Client: Outer membrane protein W presents a site where leucine, isoleucine and valine side chains lie beside loops rich in asparagine. How does a binder cover the greasy part while satisfying the polar groups around it?

The target sequence is: MKTKLSIALLTSLLALSPAAHANFSVNVGAINVNPDSTSSPINENSALGLNPGSDTQLGITVDYAFNEQWVLELIAATPFSHDINGAGGLAGNKIANIKHLPPSLVAQYHFLDSSYAFRPFVGVGVNYTTFFDEQPSQALKTVLGTDDVEVKLDDSFGFVAQVGANYKIDEKWGLHAMVSIMDIETDATVYADGAQALTSTVKIDPIVAMFGVKYSF

The starting minibinder, 93 residues long, is: SIYERQVEEHLDMAEEVERERRELRRELREADDDDEEERRRLERRLFDVESGLGLMLLRGSAYFMPLRRLGLGGEPETRRLYRRYMRIVARVQ

The predicted pose of the binder on its target:
Amino acid sequence: MKTKLSIALLTSLLALSPAAHANFSVNVGAINVNPDSTSSPINENSALGLNPGSDTQLGITVDYAFNEQWVLELIAATPFSHDINGAGGLAGNKIANIKHLPPSLVAQYHFLDSSYAFRPFVGVGVNYTTFFDEQPSQALKTVLGTDDVEVKLDDSFGFVAQVGANYKIDEKWGLHAMVSIMDIETDATVYADGAQALTSTVKIDPIVAMFGVKYSF
Amino acid sequence: SIYERQVEEHLDMAEEVERERRELRRELREADDDDEEERRRLERRLFDVESGLGLMLLRGSAYFMPLRRLGLGGEPETRRLYRRYMRIVARVQ
Repeated sequence: MKTKLSIALLTSLLALSPAAHANFSVNVGAINVNPDSTSSPINENSALGLNPGSDTQLGITVDYAFNEQWVLELIAATPFSHDINGAGGLAGNKIANIKHLPPSLVAQYHFLDSSYAFRPFVGVGVNYTTFFDEQPSQALKTVLGTDDVEVKLDDSFGFVAQVGANYKIDEKWGLHAMVSIMDIETDATVYADGAQALTSTVKIDPIVAMFGVKYSF
Repeated sequence: SIYERQVEEHLDMAEEVERERRELRRELREADDDDEEERRRLERRLFDVESGLGLMLLRGSAYFMPLRRLGLGGEPETRRLYRRYMRIVARVQ
């Protein structure tokens, strides 16, 4: 459901009028979300923590240039899947797997001008992250003594800071690279037989890196 | 209550596992530096014990979470069990 909505939004933006196409470009490539390895306590117990793993997916951006310097970028990806591992006293235990979509909207300033092939940029923006398909591990079910375990993560809204560069190959094709830090934090709740059993505020706060191919319309 | 008895039995088991953890840590510190096979065996055993203790403490955390949210954690016996639980947690850190 949520993946279809994100794809539909990107498809609609690409269907804009021919005149608007002259200012549009798209980047497609690999995007990696590498969460901060800082542990997040469970039930406020600092000895028991969570440490999300990293994931790499297909990344797609839609970029609109207002002028040679200012660009608005919508960042999207196929759903990320992260194993949520125990940290601290829980090390060596897998607790859950979760999926998420972290669409981001970034305003960028591009240095130099179009006469240069290599153009670095900086950007700031916002991220909205929604989580889904939360799958509790067997260890978690065994510990809680039931198969009726539900993991829920709240949506996250946060800020993005980005640096990157584009390399122009010709009028249509180029290379794109970026690194971002994103403020992503979620309240996770584990239900056992319908009752709250565990809570954690999980700080993901990832470094996000993308490398791809740019196509300019 | 039956609930408090279950929690106490769980803490008894967790303390026993934590004692085994401390003994394995001591054995590892005392192991012959040249006997790498014994050191690896102790390290594997210690990892297993610590992982299991972690899950026992996770279960213990779940015992207390509903009571604290409902304000029932003020009972004297519940406070005693919670303090006992937190002492085990402190040793694991």

Consultant: It lays helix 2 across the hydrophobic patch, while helix 3 and the tail meet the target's N45–A47 loop. Every structure and binding effect here is computed, not measured. Each trial modifies the template, meaning the best design so far, and residues are the binder's unless assigned to the target.

Client: Which direction does binding move with S51Y+L58F?

Consultant: Downward, in the prediction. On helix 2, S51 hydrogen-bonds to target A91 and N93, while L58 nestles among target I42, L90, V143 and L198. The rings may crowd these spots, but the variant has no reliable placement to confirm that.

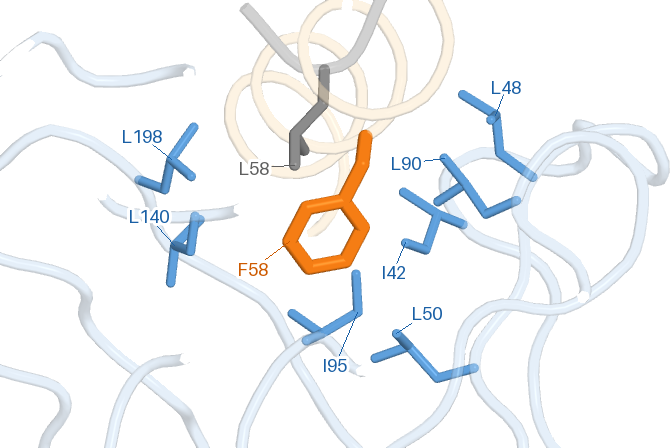
L58F is shown near target I42, L90 and L198, with the old side chain gray, the new one orange and target residues blue. Dashes in these pictures mark polar contacts in a single prediction; the description keeps to bonds found in a majority of the models.

Client: Does S61G+A62W compromise recognition of the target?

Consultant: Yes, predicted recognition is compromised. On helix 2, S61 hydrogen-bonds to target N43 and A62 touches target A197. The new contacts are uncertain; glycine could loosen the helix, or tryptophan could be too bulky.

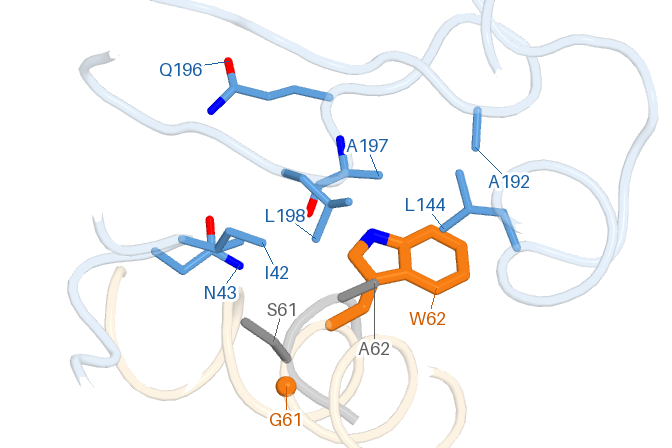
S61G+A62W is shown near target N43, A197 and L198.

Client: Is S51Y+L55N likely to make the binder stickier?

Consultant: No, it is predicted to be less sticky. L55, on helix 2, rests against target N93 and V143. No dependable arrangement emerges, but asparagine would offer that valine less hydrophobic surface, and tyrosine may again fit poorly at 51.

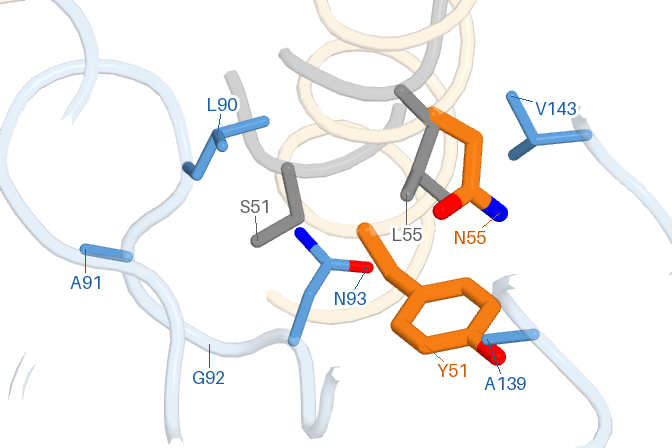
S51Y+L55N is shown near target A91, N93 and V143.

Client: What does Q93S do to binding?

Consultant: Nothing notable; predicted binding holds steady, and the template stays. The terminal Q93 hydrogen-bonds to target S46 and lies against target A47, whereas serine only grazes the latter. That hydrogen bond seems dispensable.

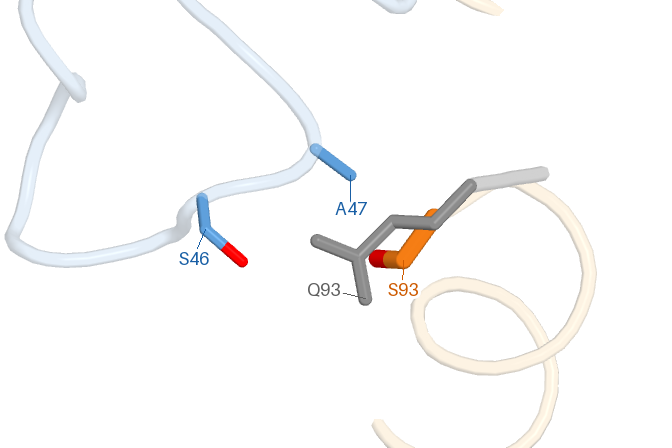
Q93S is shown beside target S46 and A47.

Client: Would you expect V89S to destabilise the complex?

Consultant: No, the complex is predicted to be greatly stabilised, and this becomes the template. On helix 3, V89 merely leans on target N45; serine hydrogen-bonds to it. Giving that amide a polar partner plausibly outweighs losing L57's contact with target L48 and R68's salt bridge to target E44. Q93 also gains packing against target S46.

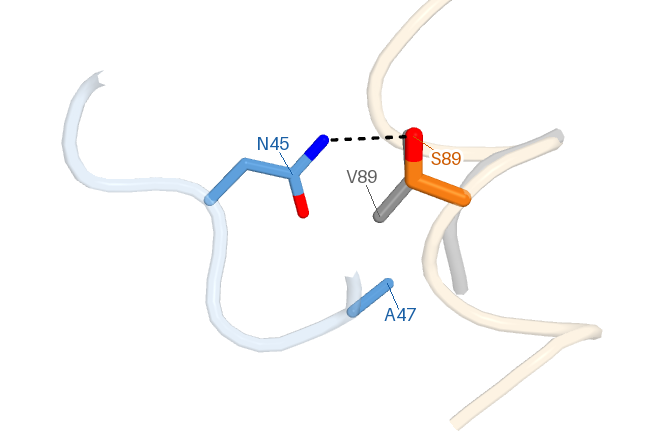
V89S is shown beside target N45 and A47.

Client: Does L58R+M86L bind less or more avidly than the template?

Consultant: Far less avidly, by prediction. L58 occupies the hydrophobic patch, and M86 on helix 3 touches target N45. Burying arginine's charge is a likely cost, although the variant cannot be placed with confidence and neither substitution is isolated.

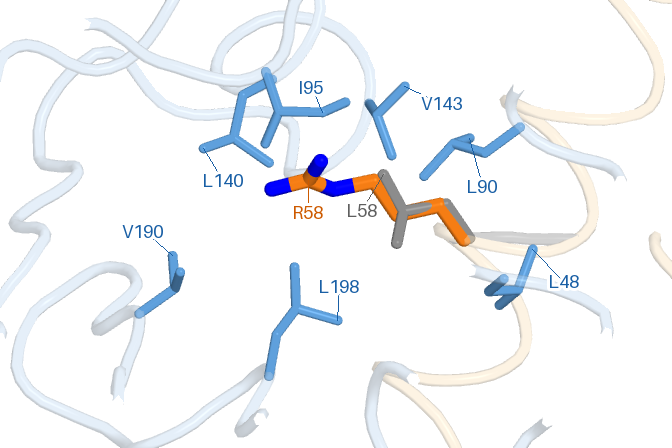
L58R, laid onto the earlier design's pose, is shown near target L90, V143 and L198.

Client: Which direction does binding move with S61A+Y63Q?

Consultant: Upward in the prediction, so both join the template. A61 gives up serine's side-chain hydrogen bond to target N43 but keeps the backbone bond and packing. Position 63, also on helix 2, makes no lasting contact before or after. R59 gains a hydrogen bond to target V143's backbone and A62 reaches target L198, while M65 leaves target N43. Alanine may steady the helix, but the credit cannot be divided.

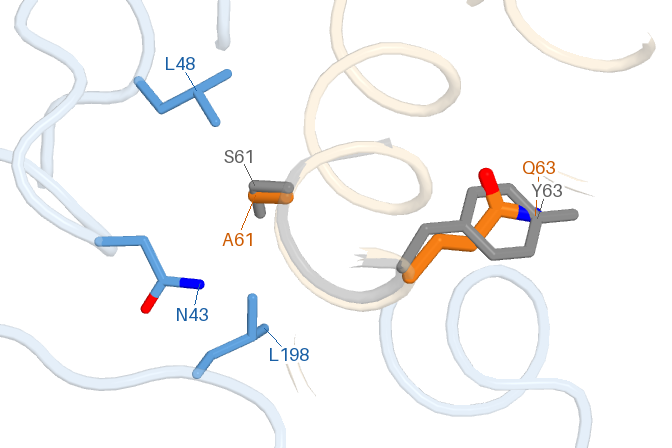
S61A+Y63Q is shown with target N43, L48 and L198.

Client: Does A62V+Y85S compromise recognition?

Consultant: Yes, predicted recognition suffers badly. Valine at 62 keeps target L198 but trades target A197 for L144. On helix 3, Y85 hydrogen-bonds to target N45, while serine holds no steady contact. Both the lost bond and crowding beneath helix 2 could contribute.

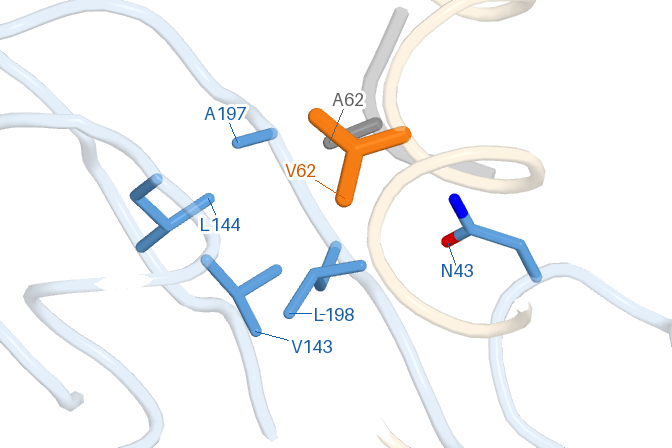
A62V is shown near target L144, A197 and L198.

Client: Is L58Y+Y82Q likely to make the binder stickier?

Consultant: No, it is expected to be far less sticky. Y82 on helix 3 only brushes target N43, whereas L58 is surrounded by hydrophobic partners. That casts suspicion on the larger, more polar tyrosine at 58, though the new geometry is unresolved.

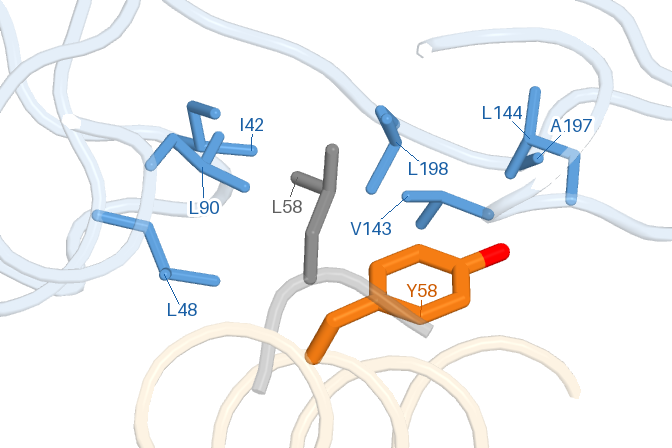
L58Y is shown near target I42, L90, V143 and L198.

Client: What does S89H do to binding?

Consultant: It sharply weakens predicted binding. Serine's hydrogen bond to target N45 disappears, and histidine lies against target A47 and L48 instead. Y85 loses its bond to that asparagine too. Polarity alone appears insufficient here; the side chain probably must also be small.

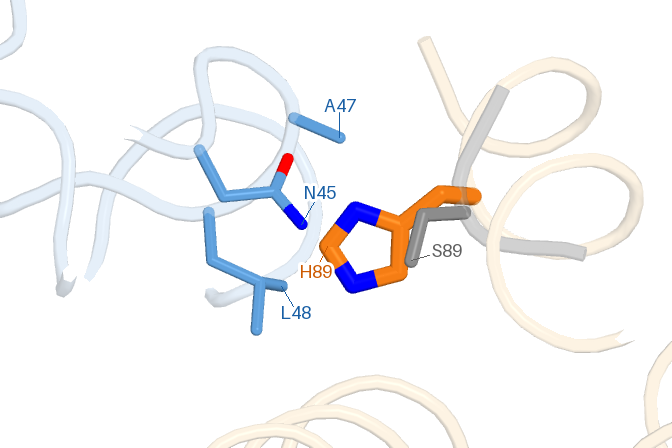
S89H is shown beside target N45, A47 and L48.

Client: Would you expect S51A+R59K to destabilise the complex?

Consultant: No, the modelled complex is stabilised, and both enter the template. A51 keeps the backbone hydrogen bond to target N93, which needs no hydroxyl. K59, on helix 2, still touches target V143 but lacks arginine's bonds to the backbone of target T142 and V143. These contacts do not explain the gain.

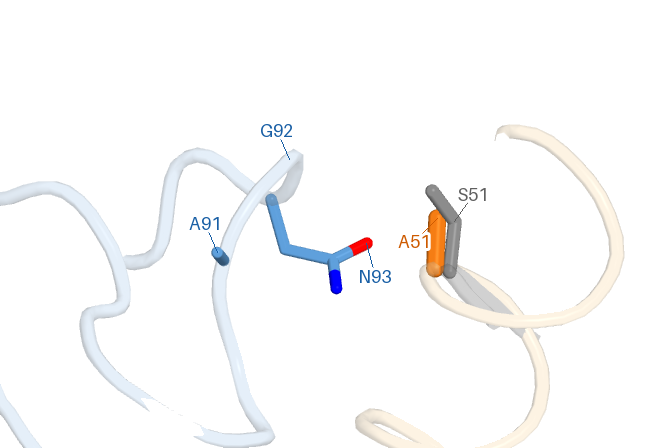
S51A is shown beside target A91, G92 and N93.

Client: Does A62L+S89V bind less or more avidly than the template?

Consultant: Far less avidly, as computed, with no trustworthy bound arrangement. Valine removes the hydroxyl that bonds to target N45, undoing an earlier gain. Leucine may also overfill the space where A62 meets target L198.

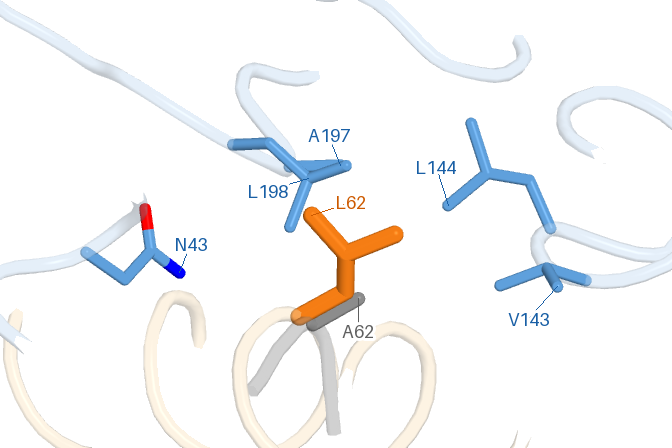
A62L, laid onto the earlier design's pose, is shown near target L144, A197 and L198.

Client: Which direction does binding move with A51P?

Consultant: Nowhere; the prediction stays about flat, and the template keeps alanine. Proline preserves the backbone bond to target N93 and touches target G92 as F47 loses that contact, perhaps an even exchange.

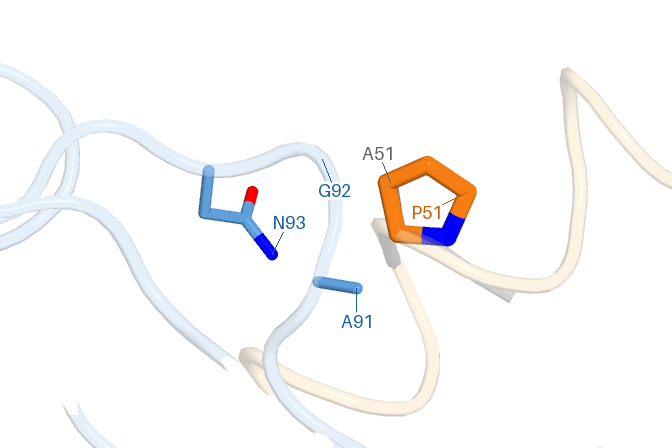
A51P is shown beside target A91, G92 and N93.

Client: Does I2A compromise recognition?

Consultant: No, predicted recognition is essentially unaffected. Neither side chain at this helix 1 position engages the target consistently, and the template is unchanged.

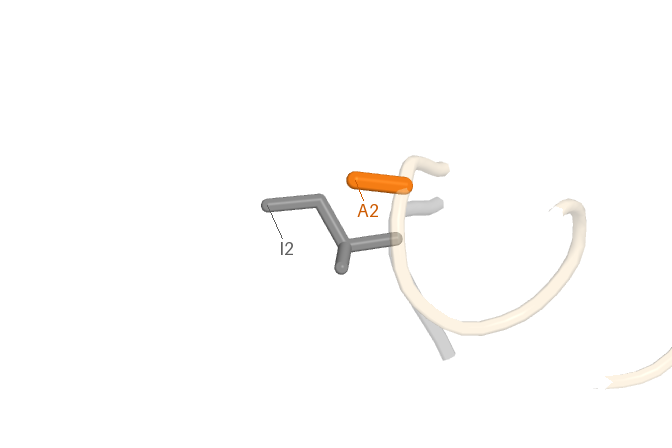
I2A is shown with no target residue close enough to draw.

Client: Is A51N+S89V likely to make the binder stickier?

Consultant: No, it is predicted to be much less sticky. N51 bonds to target N93 through its side chain in place of its backbone. V89 presses against target N45 and A47 without serine's hydrogen bond. Given the earlier V89S result, that reversal is the likelier cause, though N51 may contribute.

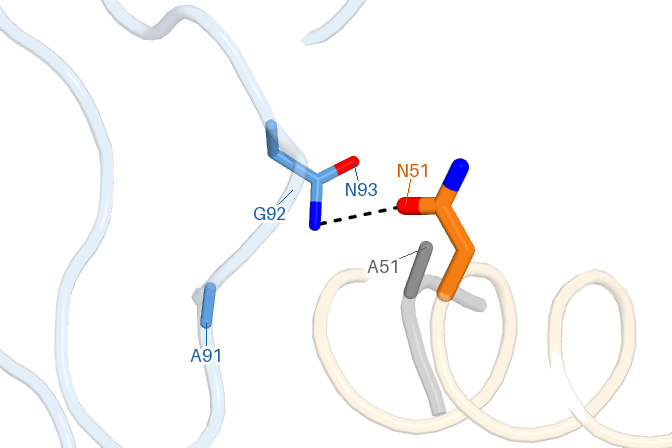
A51N is shown beside target A91, G92 and N93.

Client: What does E50T do to binding?

Consultant: It weakens predicted binding. Both residues at this helix 2 position only skim target G89, so contacts offer no explanation. Threonine's lower helix propensity is one possibility.

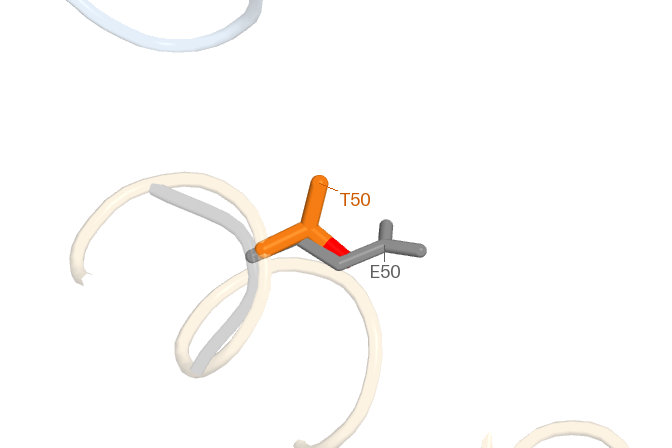
E50T is shown with no target residue near enough to draw.

Client: Would you expect E4L+A51S to destabilise the complex?

Consultant: No, computed stability stays about the same, and neither is kept. Position 4 on helix 1 has no stable target contact either way, and serine retains the backbone bond to target N93. This hints that R59K drove the earlier paired gain, without isolating it.

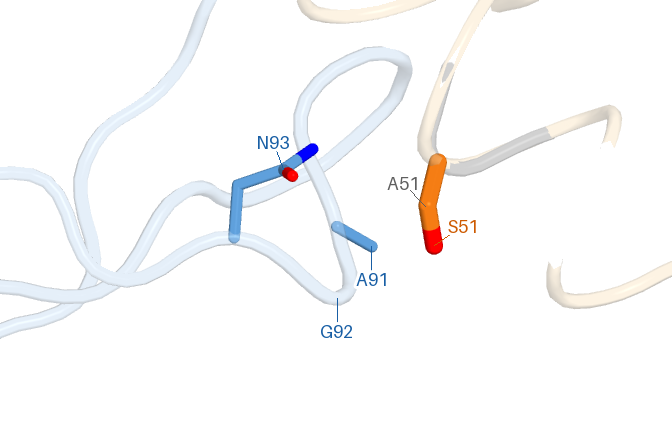
A51S is shown beside target A91, G92 and N93.

Client: Does L58I bind less or more avidly than the template?

Consultant: Far less avidly, in the prediction. Isoleucine touches the same target residues, I42, L90, V143 and L198, but A62 loses target L198 while L57 regains target L48. Branching nearer the backbone may shift how the helix sits, suggesting that shape matters alongside hydrophobicity.

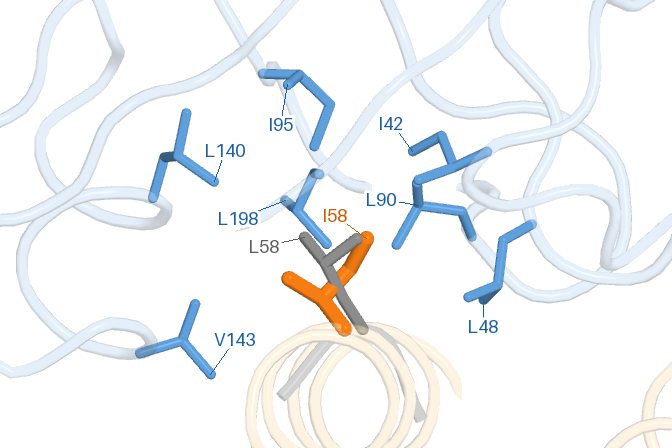
L58I is shown among target I42, L90, V143 and L198.

Client: Which design comes out best overall?

Consultant: The one carrying S51A+R59K+S61A+Y63Q+V89S. It is predicted to bind far better than the start, with a confidently modelled interface.

Its sequence is: SIYERQVEEHLDMAEEVERERRELRRELREADDDDEEERRRLERRLFDVEAGLGLMLLKGAAQFMPLRRLGLGGEPETRRLYRRYMRISARVQ

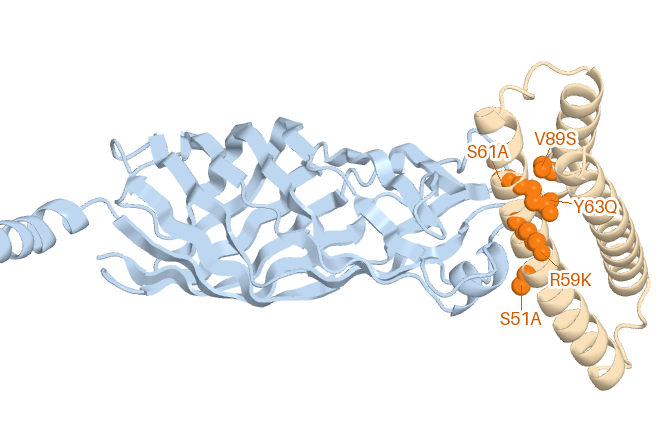
The final complex is shown with the target pale blue, the binder pale orange and side chains that differ from the start as orange spheres.

Client: What does this target want from a binder?

Consultant: The predictions favor a closely fitting helix 2 over the hydrophobic patch: leucine at 58, supported by L55 and K59 against target V143, with small alanines at 61 and 62 against target N43 and L198. Position 51 bonds through its backbone and accepts alanine, serine or proline. At the polar edge, they favor hydroxyl partners for target N45, from Y85 and, most clearly, a small serine at 89.

They argue against valine or histidine at 89, isoleucine at 58 and threonine at 50. Aromatic or charged residues at 58, anything larger than alanine at 62 and tyrosine at 51 also look best avoided, although that evidence comes only from paired substitutions.